The binder covered a patch of β-strands on its target, Immunity protein 50 of polymorphic toxin system, along with nearby loops and the tryptophan-bearing end of the chain. This surface mixed aromatic side chains with hydroxyl groups, charges and exposed backbone.

Target sequence: MSWAVYAMRGPGGIRRLDDVPVDYEPPSVGTATEVVAAVREVVPDVDTSKPSWLALRSADFDVEMTIGKGVEVHDITFYLNDGPRSIPIVMEISRKLGVTPYDTESGNFLTEESRPPVPPPMEPDEIKMNKPKWWKFGRK

Starting binder, a helical minibinder of 84 residues: NEFEKLKKEYPELINQLYFELDFRVLRKNLKEIKANKDNPEELSKKLYERHKDDLSDKYKKLPEEFLKEELKEFIKEFIKENIQ

Modelled complex:
């Protein structure tokens, strides 16, 4: 199960995803070409064969990321495939791009202490709502 | 009923899907949603087709009709809470 981390510039002073105004439009990070070039400086063998997607695979991390289809990149989603081992590379790329990474499971900033979702140990008919508390639209 | 079983069977996947429908689909189309508030079913179909290739392949375990239905409910909830 891959773990999603959402990254964007600003808004300043917002520590939680659920505090981001619904109509906030993140400023451009750069062009897609510039973003790919910056990622390649960190991960020289990044796989760019799929349009809009970058794959970063090594012994130390396993990450896919989407930068969207536009000429300008306004947000980035990282999918961490090997749990917390990929946190350092995601944080390094985020720092290089000037974006703030948010852990979509908790709604908080991504940190070295962040952890991917853990499947509930409970029986299936006892599964409680796993939706992150920051997510507010009325899904049951 | 089958959709309710999917939510119980894949709770972590569903939570990530809800993030993606919110941040990567709904929030990117607010003007169109406001302009077409009386037709959330057609909005959901249109917006899903527009964005489906930007969603992770992991959601292929879920029926497309489930994804469209959940997006429709997000659209309806946004309209209810933000548009009078």
């Amino acid at each position: 199960m891959s773990w999603a981390v959402y990254a964007m510039r600003g808004p300043g002073g917002i520590r939680r995803l659920d505090d981001v105004p619904v109509d906030y439009e993140p400023p451009s990070v750069g062009t897609a070409t510039e973003v790919v070039a910056a990622v390649r400086e960190v991960v020289p063998d990044v796989d760019t064969s799929k349009p809009s997607w970058l794959a970063l695979r090594s012994a130390d991390f396993d990450v896919e990321m989407t930068i969207g289809k536009g000429v300008e990149v306004h947000d980035i989603t990282f999918y961490l495939n090997d749990g917390p081992r990929s946190i350092p590379i995601v944080m390094e790329i985020s720092r290089k791009l000037g974006v703030t990474p948010y852990d979509t499971e908790s709604g908080n900033f991504l940190t070295e202490e962040s952890r991917p979702p853990v499947p509930p140990p409970m029986e299936p008919d006892e599964i409680k709502m796993n939706k992150p508390k920051w997510w507010k639209f009325g899904r049951k | 009923n089958e959709f309710e079983k999917l939510k119980k069977e894949y709770p972590e996947l569903i939570n990530q899907l809800y993030f993606e429908l919110d941040f990567r689909v709904l929030r990117k189309n607010l003007k169109e949603i406001k302009a077409n508030k009386d037709n959330p079913e057609e909005l959901s179909k249109k917006l899903y087709e527009r964005h489906k290739d930007d969603l992770s392949d992991k959601y292929k375990k879920l029926p497309e009709e489930f994804l469209k239905e959940e997006l429709k409910e997000f659209i309806k909830e946004f309209i209810k809470e933000n548009i009078q």

The binder's second helix supplied much of the starting interface. Its F19 and F23 lay against target Y6, L17 and W134, while its E20 and R24 hydrogen-bonded to target Y79. The following loop reached target V20, P21, V22 and D75, and the fourth and fifth helices added further contacts.

All structures and outcomes here were computed rather than measured, so real binding may differ. Each design was made from the best design so far, and mutations always refer to the binder.

## Design 1

F19->R/D22->T/L55->Y was predicted to be very harmful. Binder F19 had rested on target Y6, L17, T104 and W134, binder D22 had hydrogen-bonded to target W135, and binder L55 had grazed target W53. The mutant could not be placed reliably. Arginine probably suited the largely nonpolar site of F19 poorly, though the other mutations may have contributed.

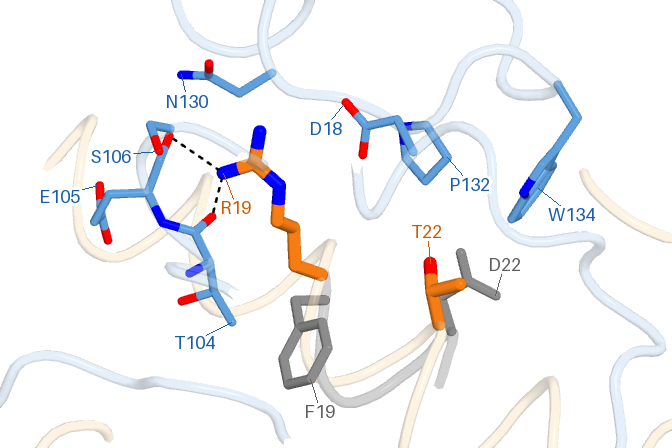
F19->R and D22->T near target T104, E105 and W134, with old side chains in gray, new ones in orange and target residues in blue. Here and below, any dashes link polar atoms that lie close in one sampled model; some don't hold up in repeat predictions, and the text doesn't count them.

## Design 2

N15->W/Y18->Q/R24->L scored far below the starting design. Binder N15 had hydrogen-bonded to the backbone of target N130 and K131, binder Y18 had leaned on target K131 and W135, and binder R24 had bonded to target Y79. A leucine side chain cannot make that last bond, but without a trustworthy model of the complex the cause stayed open.

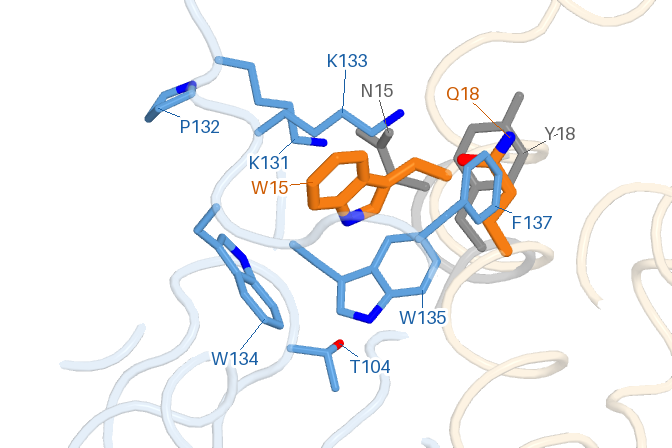
N15->W and Y18->Q beside target K131, P132, W134 and W135.

## Design 3

R27->E/K58->T/E73->D was predicted to impair binding severely, and gave no dependable pose. Binder R27 had hydrogen-bonded to the backbone of target V20 and P21, and binder K58 to target S2, while binder E73 had no lasting contact. Glutamate cannot donate to backbone carbonyls and threonine is much shorter than lysine, so either attachment may have been lost.

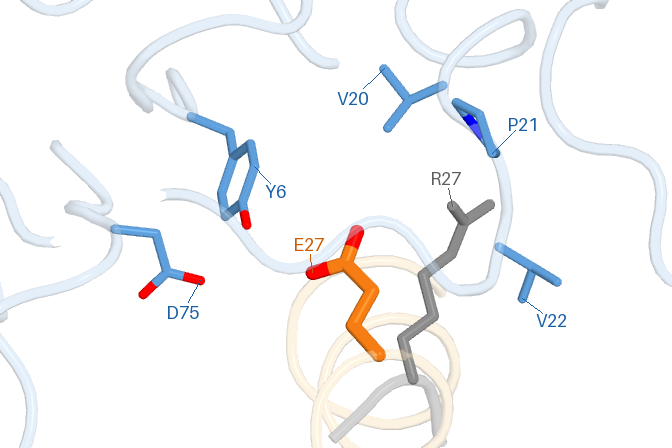
R27->E, laid onto the earlier design's pose, near target V20, P21, V22 and D75.

## Design 4

With K7->R/N15->H/F23->V, the modelled interaction got much weaker. Binder K7 had made no stable contact, but binder N15 had held the backbone of target N130 and K131, and binder F23 had covered target Y6, L17 and W134. The new contacts were too uncertain to read. Valine may have been too small to replace the aromatic ring.

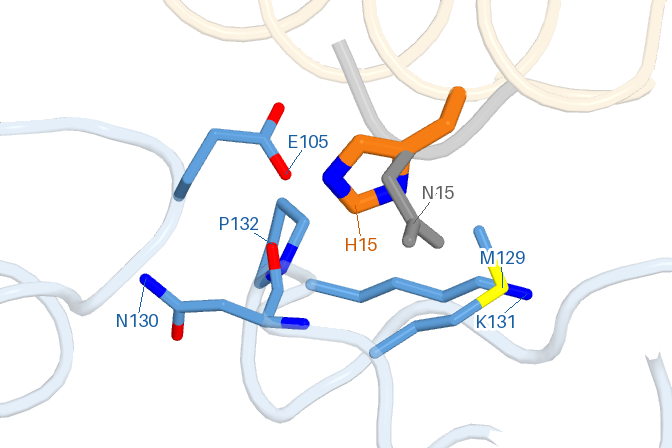
N15->H beside target E105, N130, K131 and P132.

## Design 5

N15->R/K28->Y scored far below the start. It replaced the binder asparagine that bonded to the target backbone and removed the charge with which binder K28 formed a salt bridge to target D75. No reliable pose emerged, so the lost charge pairing was only one possible explanation.

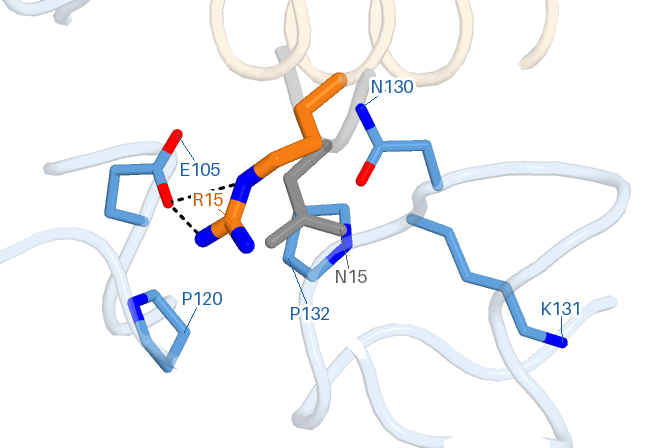
N15->R near target E105, P120, N130 and P132.

## Design 6

K58->R/E70->S was predicted to be very harmful. Binder K58 had hydrogen-bonded to target S2 and lain against target Y79, whereas binder E70 had no persistent partner on the target. Arginine kept the charge, but its broad, flat tip may have fitted badly. The complex was too uncertain to confirm this or to exclude an effect of serine on the binder's helix.

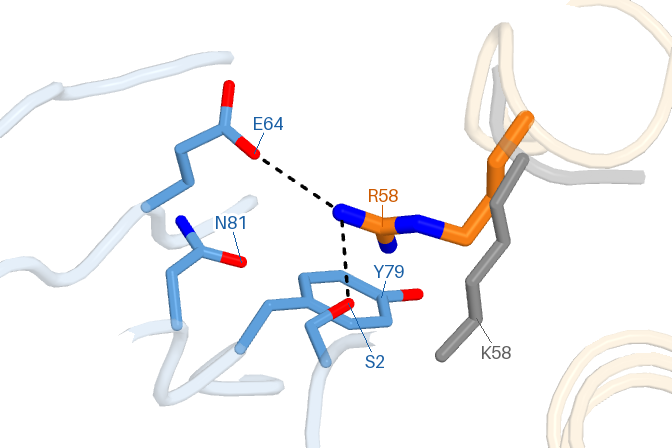
K58->R among target S2, E64, Y79 and N81.

## Design 7

P11->Q/E12->Q was predicted to be harmless, scoring about level with the start. Binder position 11 traded packing on target P120 for glancing contact with target K128, M129 and N130. Binder position 12 kept target M1 and exchanged target P117 and P119 for a hydrogen bond to the backbone of target V118. Gains and losses may have balanced, and the mutations were not carried forward.

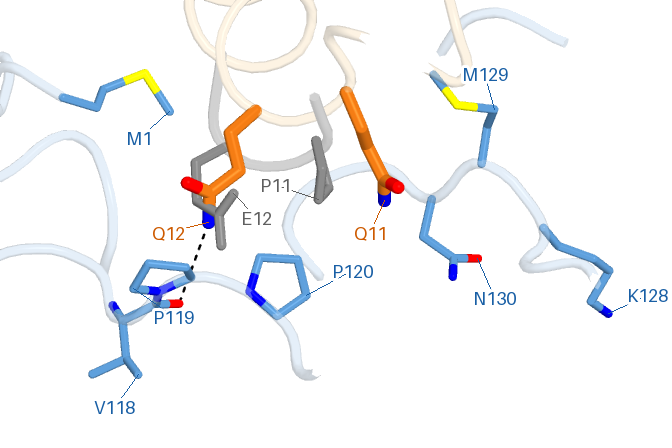
P11->Q and E12->Q with target M1, V118, P120 and M129.

## Design 8

The modelled interaction became far weaker with K8->E/D22->K. Binder K8 had touched target I127, and binder D22 had sat against target W135 and F137, hydrogen-bonding to the tryptophan. Lysine cannot accept a bond from an indole NH, which may have mattered, but both mutations reversed a charge and no credible pose separated their effects.

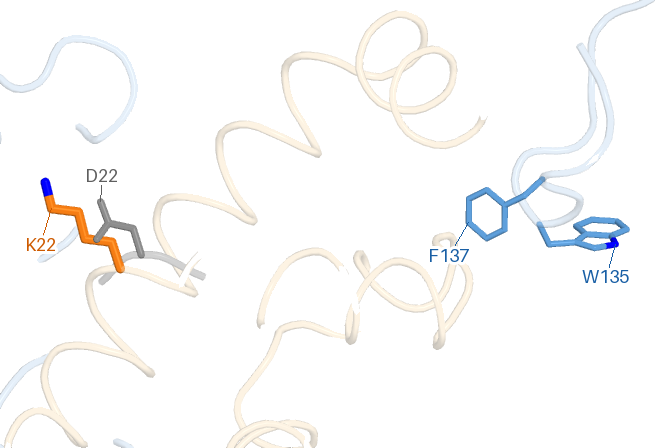
D22->K beside target W135 and F137.

## Design 9

Q16->L/R24->K/D57->Y was predicted to improve binding and became the best design so far. Binder L16 packed against target S2, where glutamine had bonded to the backbone. Binder K24 kept the hydrogen bond to target Y79 and added one to target T77. Binder Y57 gave up the aspartate's salt bridge with target K50 and settled against target W53.

Nearby, binder K58 gained contact with target W53 and lost a hydrogen bond to target S2, while binder F19 left target W134. More nonpolar packing and a better-placed amine plausibly outweighed these losses, although no mutation was tested alone. All three were carried forward.

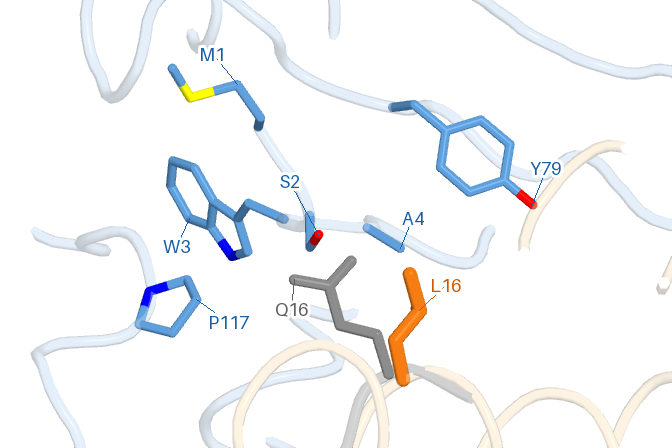
Q16->L near target S2, W3, A4 and Y79.

## Design 10

K24->T/R27->F scored far below design 9, and its position on the target was unresolved. Binder K24 had reached the hydroxyls of target T77 and Y79, probably too distant for threonine. Phenylalanine, for its part, had no side-chain donor to replace the bonds from binder R27 to the backbone of target V20 and P21.

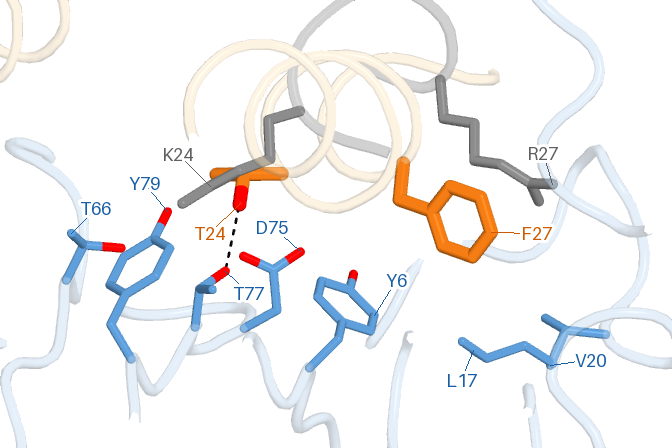
K24->T and R27->F near target Y6, V20, T77 and Y79.

## Design 11

L16->Q/K28->P was predicted to be harmful, so design 9 stayed ahead. The pose shifted: binder position 16 moved from target S2 to target A4, and binder L13 came against target M1. Binder P28 made no lasting contact where lysine had paired with target D75. Losing either that salt bridge or the leucine could explain the decline, as could proline's constraint on the loop.

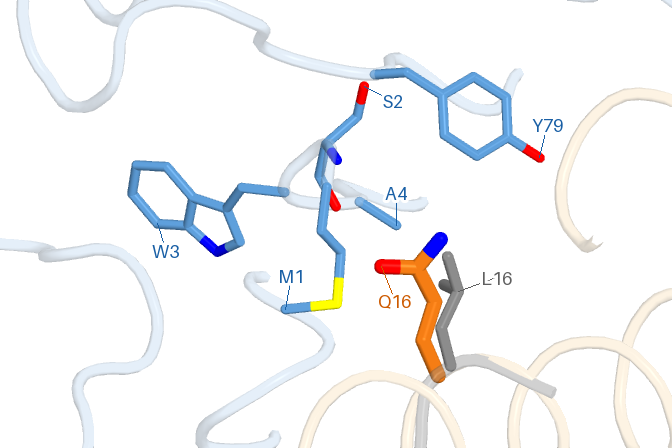
L16->Q beside target M1, S2, A4 and Y79.

## Design 12

E12->D/F23->L/R27->V was predicted to impair binding greatly. Binder E12 had touched target P117, binder F23 had lain on target Y6, L17 and W135, and binder R27 had held the target loop from V20 to V22. Each replacement was smaller, and valine offered no side-chain hydrogen bond. Lost reach was a plausible cause, though no firm pose showed it.

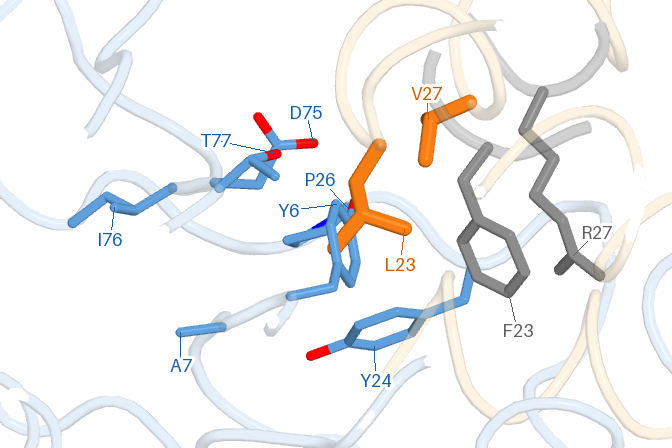
F23->L and R27->V, laid onto the earlier design's pose, near target Y6, Y24, D75 and T77.

## Design 13

With E12->L/K24->E/R27->L, the modelled interaction weakened sharply and the binder had no settled placement. Besides changing the residue against target P117, the mutations removed the side chains that bonded to target T77 and Y79 and to the backbone of target V20 and P21. Stripping positive charge from the helix end and loop near target D75 may also have hurt.

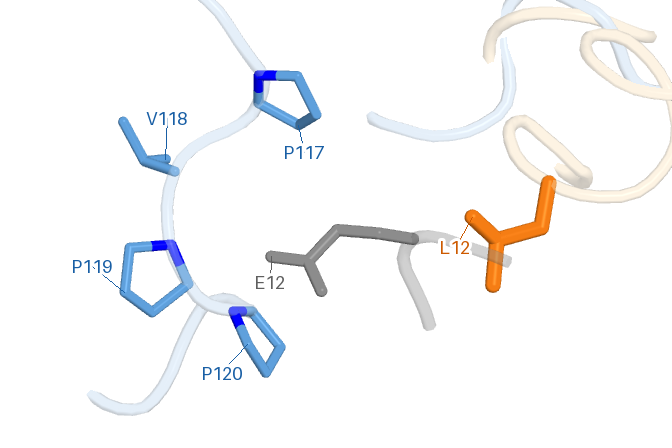
E12->L, laid onto the earlier design's pose, beside target P117, V118, P119 and P120.

## Design 14

N15->V/D22->S scored far below design 9. Binder N15 had by then only brushed target P132 and W135, and valine similarly brushed target E105 and P132. Binder S22 rested on target W134, where aspartate had grazed target W135 and F137, and binder E12 lost target P117. These modest changes did not explain so large a drop.

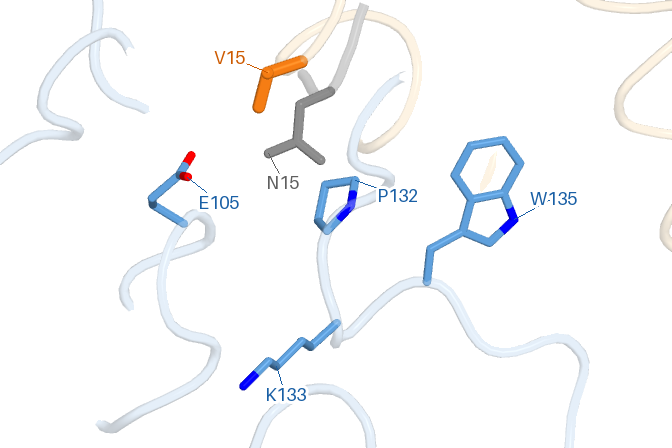
N15->V near target E105, P132, K133 and W135.

## Design 15

F19->R/R27->K was predicted to be very harmful, leaving no interpretable complex. Binder F19 had nestled against target Y6, T104 and W135, and, as in design 1, a charge there was probably unwelcome. Lysine preserved the charge of binder R27 but lacked the branched tip that may have helped span the backbone of target V20 and P21.

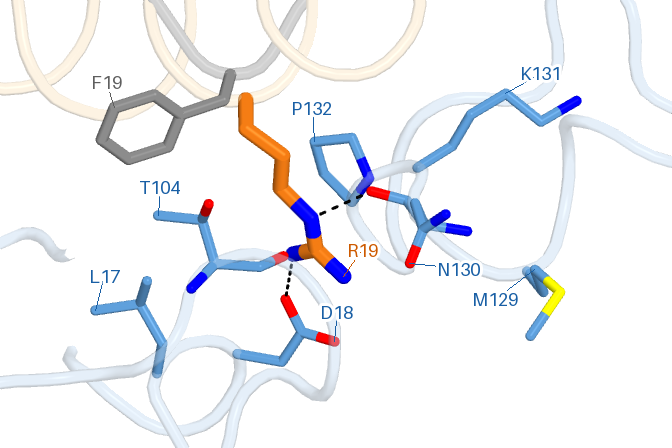
F19->R among target L17, D18, T104 and P132.

## Design 16

N15->K/E73->Y was predicted to be helpful and replaced design 9 as the best design so far. Where asparagine had made only faint contact, binder K15 formed a salt bridge with target E105 and lay along target W134 and W135. Binder Y73 just reached target F137, whereas glutamate had made no stable contact. Binder N82 also took over from binder L30 against target V22.

Lysine's nonpolar stem and charged tip seemed suited to tryptophans beside an acid. Positive charge at this position was no guarantee, however, since arginine had fared badly alongside K28->Y in design 5.

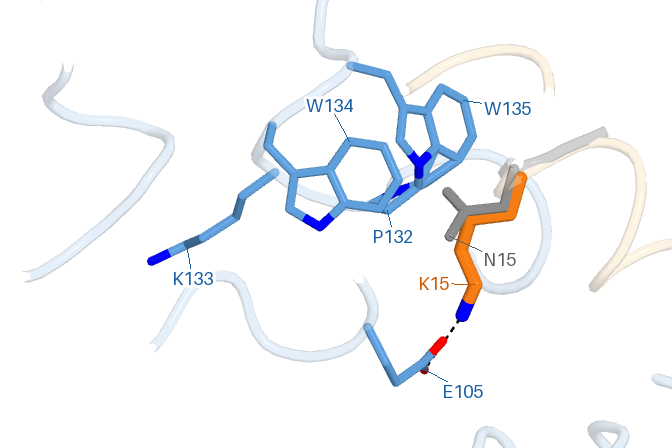
N15->K beside target E105, W134 and W135.

## Design 17

L6->Y/K7->R/I14->V scored above design 16, and all three mutations were carried forward into the new best design so far. Binder positions 6 and 14 had no sustained target contact before or after, and binder position 7 lost its faint touch on target M129 and R139. The contacts did not explain the gain, which might have come from packing within the binder.

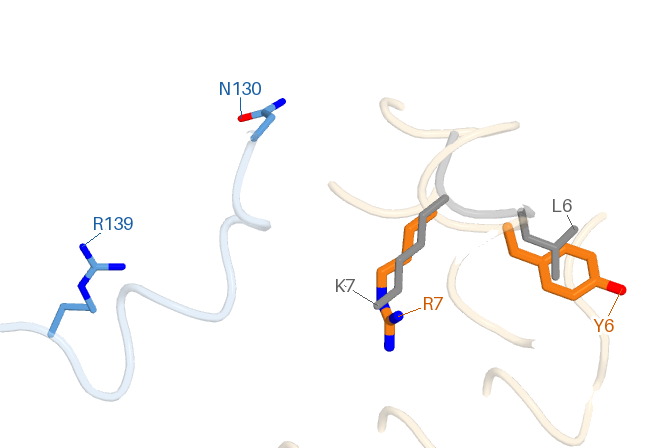
L6->Y and K7->R with target N130 and R139.

## Design 18

K15->G/Y18->F/E81->H was predicted to impair binding severely relative to design 17. In that design, binder K15 no longer held a steady contact, binder Y18 grazed target W134, and binder E81 lay against target F137. After mutation the pose moved. Binder G15 made a backbone hydrogen bond with target N130, binder F18 rested on target N130 and K131, and binder H81 lost contact.

Binder R7 and V14 also met target N130, and binder D22 met target W135. These new contacts apparently failed to compensate for the shift, the loss at target F137, or glycine's tendency to loosen a helix.

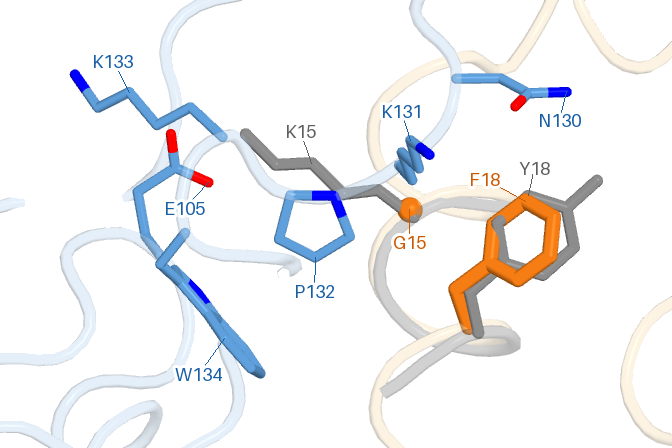
K15->G and Y18->F near target N130, K131, P132 and W134.

## Design 19

With K24->R/Y57->D/Y73->E, the modelled interaction got weaker than in design 17. Each mutation restored a starting residue. Binder R24 bonded to target Y79 but missed target T77. Binder D57 had no stable partner, whereas tyrosine had covered target K50 and W53 and hydrogen-bonded to target E64. Binder E73 grazed target F137, where tyrosine had no steady contact.

Elsewhere, binder Y18 gained target F137, binder L16 left target S2, and binder D53 lost its salt bridge with target K69. The result supported the value of binder K24 and Y57 without separating them.

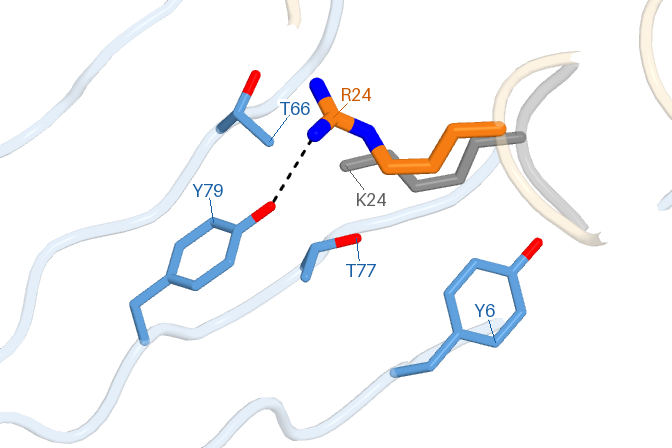
K24->R beside target Y6, T66, T77 and Y79.

## The best design and its lessons

Design 17 was the best overall and scored far above the start. It carried L6->Y/K7->R/I14->V/N15->K/Q16->L/R24->K/D57->Y/E73->Y, and its interface was modelled with confidence.

Final sequence: NEFEKYRKEYPELVKLLYFELDFKVLRKNLKEIKANKDNPEELSKKLYERHKDDLSYKYKKLPEEFLKEELKYFIKEFIKENIQ

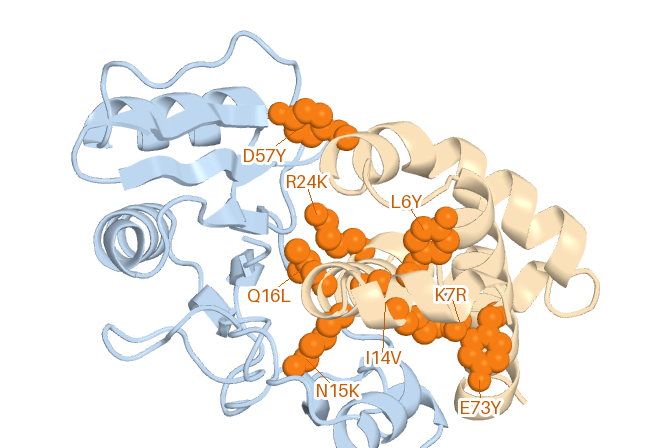
The whole final complex, with the target in pale blue, the binder in pale orange and side chains that differ from the start as orange spheres.

The predictions favored a nonpolar core on the binder's second helix, with F19 and F23 over target Y6 and L17, and binder L16 against target S2, A4 and Y79. Polar side chains bordered it. Binder E20 bonded to target Y79, binder K24 to target T77 and Y79, and binder R27 to the backbone of target V20 and P21, while binder K28 paired with target D75.

On the fourth helix, the favored residues were tyrosine at 57 and lysine at 58, each combining packing on target W53 with a polar link to target E64, plus aspartate at 53 opposite target K69. Binder F74 and F78 added aromatic cover over target F137 and V22, respectively. Binder positions 11 and 12 tolerated glutamine, while contacts with the target's terminal tryptophans varied between models and looked less dependable.

Because mutations always came in groups, the warnings remained inferences. The predictions favored keeping the aromatic rings at binder 19 and 23, arginine at 27, aspartate at 22 and lysines at 15, 24, 28 and 58. They argued against putting charge or smaller residues into the aromatic core, against shortening the long hydrogen-bond donors, and against assuming that lysine and arginine were interchangeable.